Reading a nanobody interface on (R)-mandelonitrile lyase

A tyrosine on a beta strand of the target, (R)-mandelonitrile lyase, is the landmark of this site, with two loops of a 123-residue nanobody gathered around it. Every structure and binding outcome described here is computed, and none has been measured.

Target sequence: MWASNGDINASGGLVTFEPGARSAWHTHPYGQYLMVTSGVGLIQEWGKPIREIHPGDVVWCPPDVKHWHGASPATAMTHLAVTGTVDGKNAEWLEKVTDDQYNDR

Starting nanobody sequence: EVQLVESGGGLVQAGGSLRLSCAASGFTGSFAWEGWYRQAPGKQRVVVASIFGRDSTIYSNSVKGRFTISRDNAKNTVYLQMNSLKPEDTAVYYCAKIPPSRGRSIVDAKAYWGQGTQVTVSS

This is the structural model for those sequences.
Amino acid sequence: MWASNGDINASGGLVTFEPGARSAWHTHPYGQYLMVTSGVGLIQEWGKPIREIHPGDVVWCPPDVKHWHGASPATAMTHLAVTGTVDGKNAEWLEKVTDDQYNDR
Amino acid sequence: EVQLVESGGGLVQAGGSLRLSCAASGFTGSFAWEGWYRQAPGKQRVVVASIFGRDSTIYSNSVKGRFTISRDNAKNTVYLQMNSLKPEDTAVYYCAKIPPSRGRSIVDAKAYWGQGTQVTVSS
Repeated sequence: MWASNGDINASGGLVTFEPGARSAWHTHPYGQYLMVTSGVGLIQEWGKPIREIHPGDVVWCPPDVKHWHGASPATAMTHLAVTGTVDGKNAEWLEKVTDDQYNDR
Repeated sequence: EVQLVESGGGLVQAGGSLRLSCAASGFTGSFAWEGWYRQAPGKQRVVVASIFGRDSTIYSNSVKGRFTISRDNAKNTVYLQMNSLKPEDTAVYYCAKIPPSRGRSIVDAKAYWGQGTQVTVSS
């Protein structure tokens, strides 16, 4: 929760993934909201099954939860991201998501 | 029960202006994220503008410089000032508000949506 929380600010952006594209595994030390605006997205918390996310869905990614997100193989996916930020830091990027991990659906 | 009510839509000629309002009732506290979305006939709902945190804002490229999102927290209301309207801005405009989320796992955030207000821009 970043509203009025010390000097945690929020930064935002629209992000588009091409079909099959995805982020690395990562965490957000201050959390992130995602809202899918078009296409079919995929999101996976480490240790849990991949979930589909669809236009209008909003997802909260809590601090320090390892996950990735991206587009389904069939469509591009665009989402709005609102991410807690302190001193320009809003993510810790980890290893790449392998094809085997991405296709384990 | 949280309810969002949009107002301010209508018919306007190209080049004109409208101001949309979205008032929330049934919620105390701050919303983490508030925004305006639109859906043209036969198209998907897309983001227009969002306001979050300490008045940080994001606009879609198609409305930058023409639309301004703002809010009045005392009235629990978010606004969209729409200037230099074009026929391609014709759509149903929805507001959405998201209260703060908690927890240790990735969860669906609770988004509240208004009923929508029609904006029609004639050429």

Residues are numbered sequentially along each chain, not by an antibody scheme. The landmark is target Tyr33, which meets the binder's CDR1 and CDR3 loops. CDR2 lies over target Ala10 to Gly13, while CDR3 also pairs its backbone with target Val58 and Trp60. Each design is made from the running best and compared with it, beginning with the starting nanobody.

What happens when the binder takes Gly53Val in CDR2 and Ile98Leu in CDR3?

Prediction: Binding is expected to be weaker. Binder Gly53 originally grazes target Trp2 and Ala10, and Ile98 rests against target Tyr33 and Val58. The mutant cannot be placed reliably on the target, so its contacts offer no explanation, and neither mutation can be blamed alone.

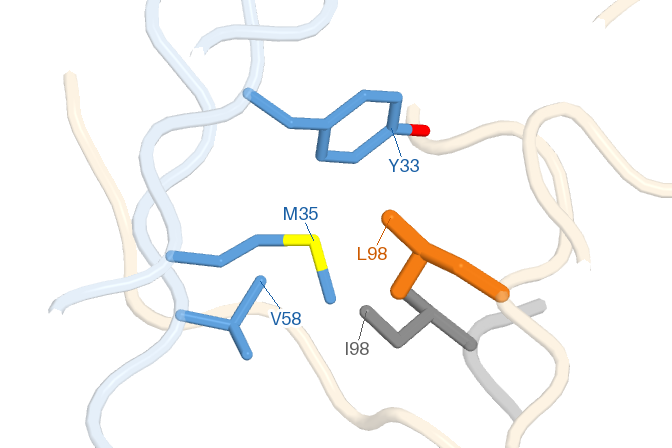
Ile98Leu beside target Tyr33, Met35 and Val58, with the old side chain gray, the new one orange and target residues blue. Dashes in these pictures mark polar contacts in a single prediction; the discussion ignores those that don't recur across predictions.

How does CDR2 respond to Phe52Leu with Ser56Ile?

Prediction: This design scores below the start. Binder Phe52 covers target Ala10, Ser11, Gly12 and Val82, of which leucine keeps only Val82. Isoleucine at binder position 56 trades a hydrogen bond to the target Ala10 backbone for a nonpolar contact. Either loss could contribute.

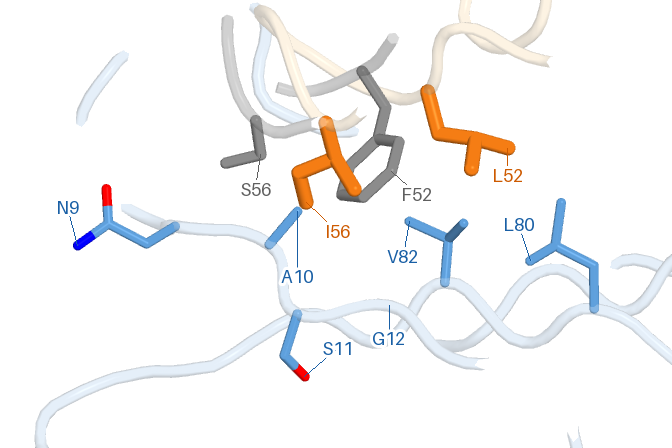
Phe52Leu and Ser56Ile with target Asn9 to Gly12, Leu80 and Val82.

What about Phe52Gln in CDR2 with Asp108Glu in CDR3?

Prediction: Computed binding is about the same, and the start remains the running best. Glutamine still reaches target Ala10 and Val82, suggesting that a ring is not essential here. Binder Asp108 forms a salt bridge with target Arg51, whereas the longer glutamate sits near the like charge of target Asp57. The two mutations may mask each other's effects.

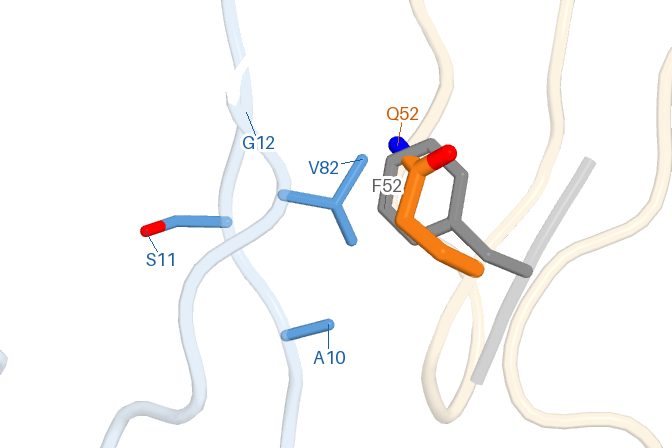
Phe52Gln next to target Ala10, Ser11, Gly12 and Val82.

What does Ile98Val do on its own in CDR3?

Prediction: The design scores level with the start and is not kept. Valine, one carbon smaller, holds on to target Tyr33 but no longer packs against target Val58. That particular contact appears dispensable.

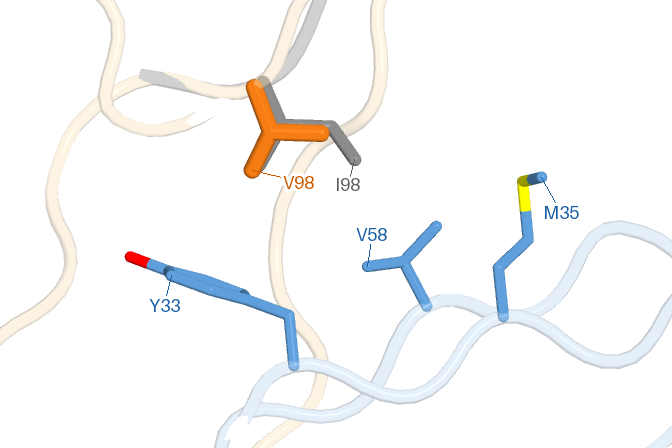
Ile98Val among target Tyr33, Met35 and Val58.

How does Asp108Thr in CDR3 fare?

Prediction: The predicted effect is neutral, so the start stays. The salt bridge to target Arg51 disappears, and threonine only brushes target Arg51, Val58 and Val59. The charge pair seems to add little, perhaps because its attraction is offset by the cost of shedding water.

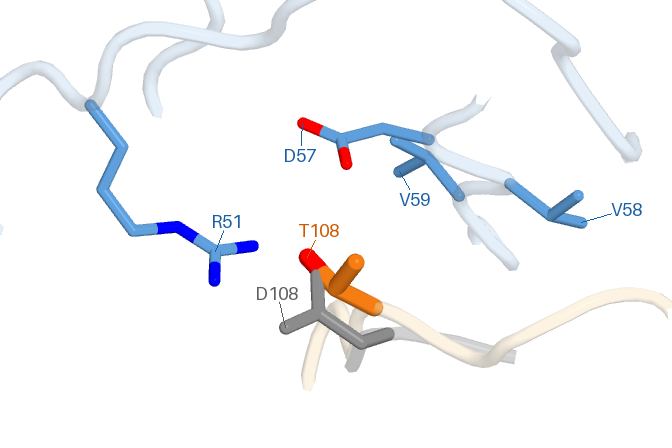
Asp108Thr with target Arg51, Asp57, Val58 and Val59.

What follows from pairing Phe52Ile and Ile58His in CDR2?

Prediction: The pair is predicted to impair binding. In the start, binder Phe52 spans target Ala10 to Gly12 and Val82, while binder Ile58 lies against target Gly12, Gly13 and Leu80. A branched side chain and a polar ring may fit this patch poorly, but no trustworthy arrangement of the complex emerges to support that idea.

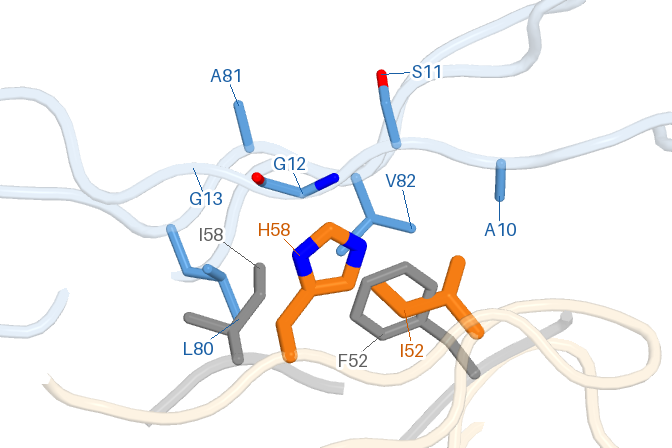
Phe52Ile and Ile58His near target Ala10 to Gly13 and Leu80 to Val82.

What is the effect of Gly103Ser in CDR3?

Prediction: Predicted binding is stronger, and this design becomes the running best. Glycine makes only glancing contact with target Pro62, whereas serine hydrogen-bonds through its backbone to target Trp60. Binder Ile106 also gains packing against target Pro62. Because the new bond uses the backbone, serine may help by shaping the loop more than by supplying a hydroxyl.

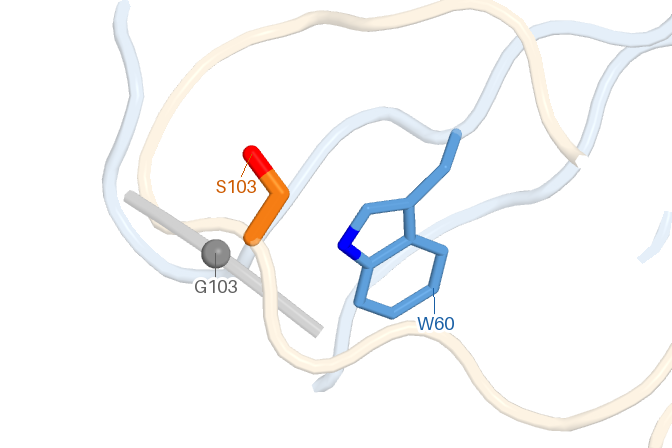
Gly103Ser alongside target Trp60.

How do Ala32Val in CDR1 and Ser101Val in CDR3 perform together?

Prediction: The design scores above the running best, and both mutations are carried forward. Binder position 32 contacts target Tyr33 before and after. Binder Val101 keeps the backbone hydrogen bond to target Tyr33 and the contact with Trp60, and adds packing against the tyrosine. Extra nonpolar surface plausibly suits these aromatic residues, although this comparison cannot divide the credit.

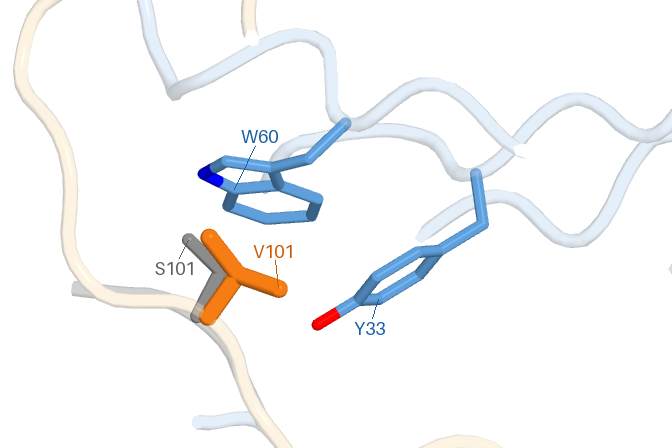
Ser101Val with target Tyr33 and Trp60.

What comes of placing two aromatics, Ser103Tyr and Asp108Phe, in CDR3?

Prediction: Expected binding is essentially unchanged, and neither is kept. Binder Ser103 only skims target Trp60 and Pro62 in the running best, while tyrosine makes a backbone hydrogen bond to that tryptophan. Phenylalanine exchanges the salt bridge with target Arg51 for packing against target Ile53, Asp57 and Val59. Binder Ala109 loses its contact with target Tyr33, so gains and losses may cancel.

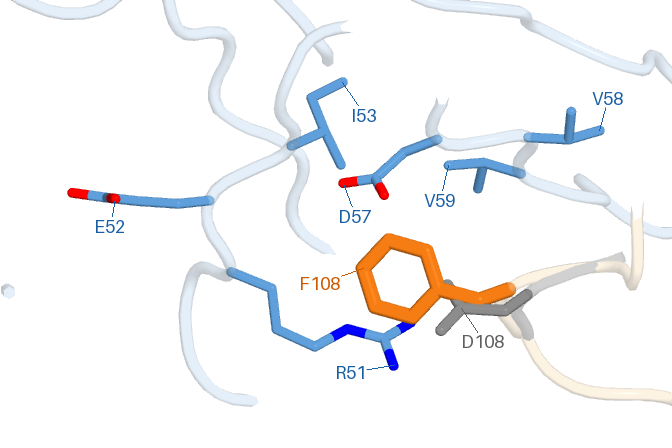
Asp108Phe near target Arg51, Ile53, Asp57 and Val59.

What does Val101Gly do in CDR3?

Prediction: The predicted effect is negative, so valine stays. Glycine preserves the backbone hydrogen bond to target Tyr33 but has no side chain to lay against target Tyr33 and Trp60. This suggests that the packing matters, though glycine may also loosen the loop.

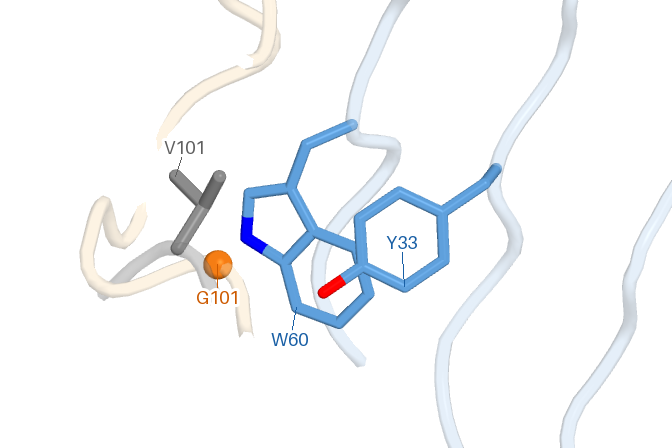
Val101Gly beside target Tyr33 and Trp60.

How does Ala111Leu, near the end of CDR3, compare?

Prediction: This design is expected to be a stronger binder and takes over as the running best. Alanine scarcely reaches target Val58, whereas leucine packs against it, probably burying more nonpolar surface. The gain comes even though binder Trp33 loses contact with target Tyr33 and Val82, and binder Ser56 loses its hydrogen bond to target Ala10.

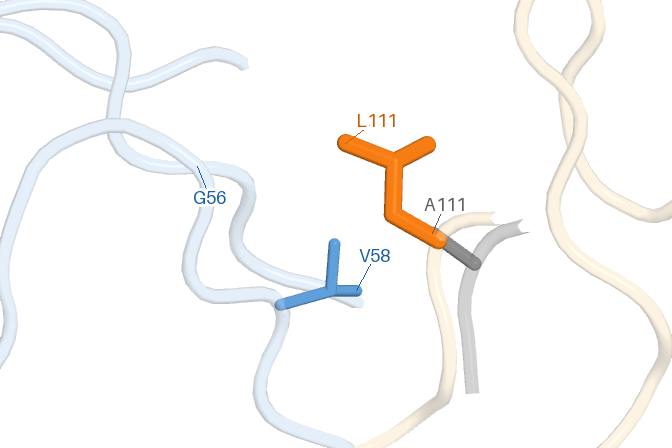
Ala111Leu next to target Gly56 and Val58.

What happens with Asp108Tyr in CDR3?

Prediction: The mutation is predicted to improve binding and is carried forward. In place of the salt bridge, tyrosine lies against target Ile43, Arg51 and Val59. Nearby, binder Lys110 gains a salt bridge with target Asp57, and binder Leu111 reaches target Met35 and pairs its backbone with target Gly56. Binder Arg54 lets go of target Gly6 and Asn9.

A ring with a polar tip may suit this mix of aliphatic and charged neighbours. Removing the charge seems insufficient, since threonine is neutral. Phenylalanine also brings no net gain, but it is tried with a second mutation in an earlier background.

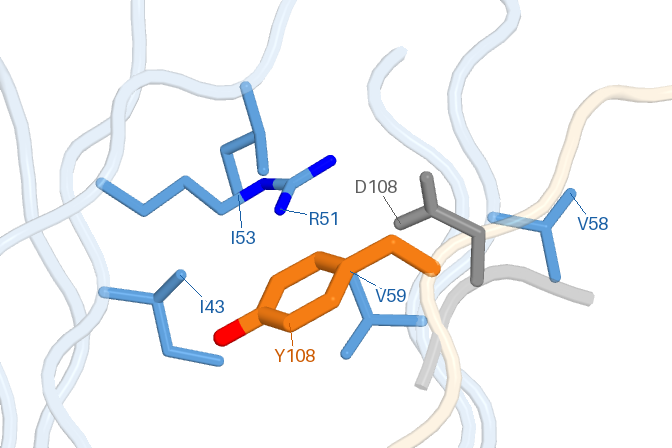
Asp108Tyr among target Ile43, Arg51, Ile53 and Val59.

What if Val32Ala returns CDR1 to its starting sequence?

Prediction: Predicted binding is weaker, and valine is retained. Both side chains touch target Tyr33. With alanine, however, binder Ile98 loses its packing against target Tyr33 and Met35, and binder Ser103 loses its backbone bond to target Trp60. Valine therefore appears useful in its own right, possibly by supporting CDR3.

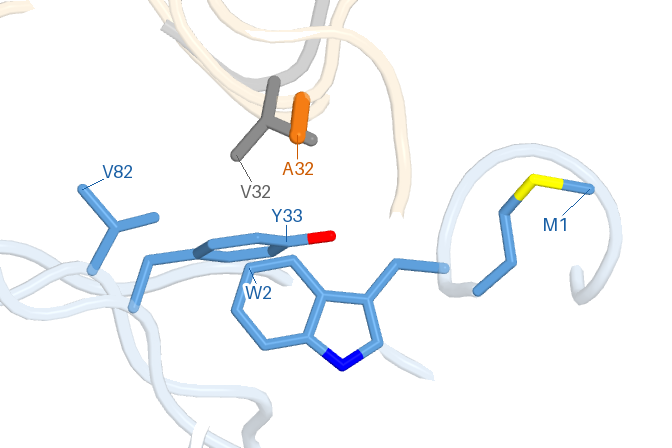
Val32Ala with target Met1, Trp2, Tyr33 and Val82.

What is the effect of Ser50Ala in CDR2?

Prediction: This design scores far below the running best. Serine only grazes target Leu80, alanine has no consistent target contact, and binder Leu111 loses its packing against target Met35. These small changes do not explain so large a drop. The hydroxyl might help organize the nanobody itself, but that is conjecture.

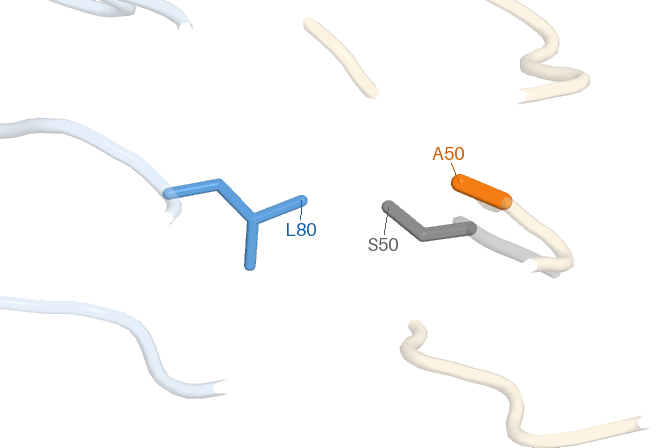
Ser50Ala near target Leu80.

How does Val32Ala in CDR1 fare alongside Tyr108Asp in CDR3?

Prediction: The result is expected to be a weaker binder and is set aside. Alanine still touches target Tyr33, and aspartate restores the salt bridge with target Arg51 at the expense of the ring's packing. Binder Lys110 loses its salt bridge with target Asp57, and binder Leu111 loses target Met35. Since Val32Ala is unfavorable alone, the share due to Tyr108Asp is uncertain.

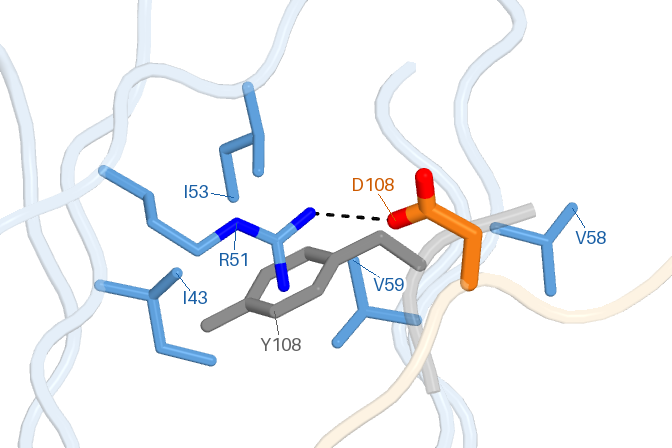
Tyr108Asp beside target Ile43, Arg51, Ile53 and Val59.

What do the adjacent mutations Pro100Gly and Val101Gly do to CDR3?

Prediction: Predicted binding is much weaker, and neither is kept. Binder position 100 gives up its packing against target Met1 and only brushes target Tyr33. Position 101 keeps its backbone bond but loses packing against target Tyr33 and Trp60. Farther along, binder Tyr108 separates from target Ile43 and Arg51, and binder Lys110 from target Asp57, suggesting that consecutive glycines unsettle much of the loop.

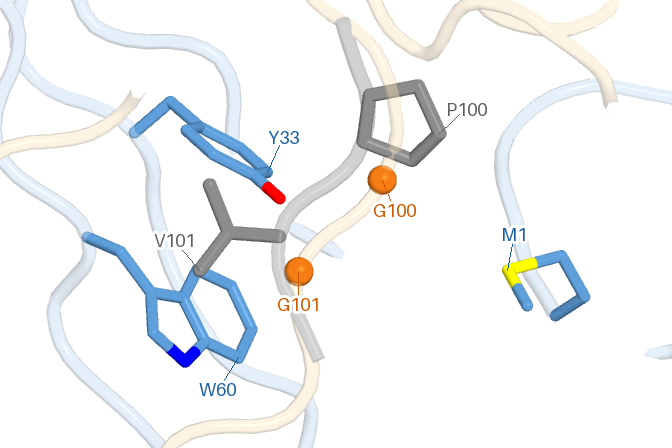
Pro100Gly and Val101Gly with target Met1, Tyr33 and Trp60.

The best design overall carries Ala32Val, Ser101Val, Gly103Ser, Asp108Tyr and Ala111Leu. It scores far above the start, and its interface is modelled with confidence.

Final nanobody sequence: EVQLVESGGGLVQAGGSLRLSCAASGFTGSFVWEGWYRQAPGKQRVVVASIFGRDSTIYSNSVKGRFTISRDNAKNTVYLQMNSLKPEDTAVYYCAKIPPVRSRSIVYAKLYWGQGTQVTVSS

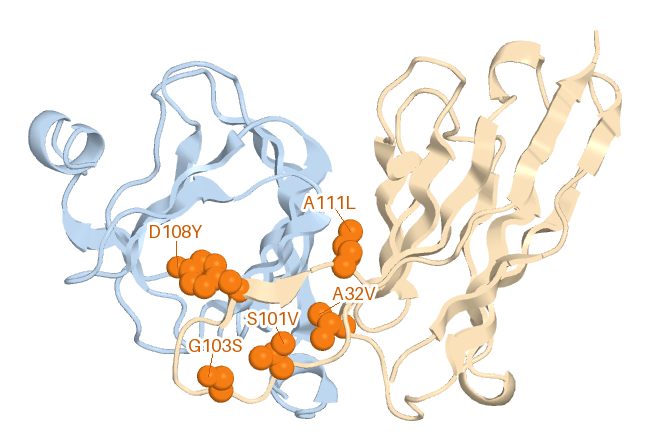
The whole final complex, with the target pale blue, the binder pale orange and side chains that differ from the start as orange spheres.

Against this target, the predictions favor compact nonpolar side chains around target Tyr33 and Trp60: valine at binder positions 32 and 101, with isoleucine or valine at 98. They also favor a CDR3 whose backbone, at positions 107, 109 and 111, pairs with target Trp60, Val58 and Gly56. Along that stretch, tyrosine at binder position 108 suits target Ile43, Arg51 and Val59, binder Lys110 meets target Asp57, and leucine at 111 covers target Met35 and Val58.

Elsewhere in the binder, the predictions favor keeping Ser50 despite its slight contact. Binder Trp33, Phe52 and Ile58 cover the patch around target Gly12, Gly13, Leu80 and Val82; glutamine at 52 appears tolerated, while leucine and isoleucine there occur only in double mutants that score lower. The main things to avoid are alanine at binder position 32 or 50, glycine at 101 or 103, and especially glycines at both 100 and 101.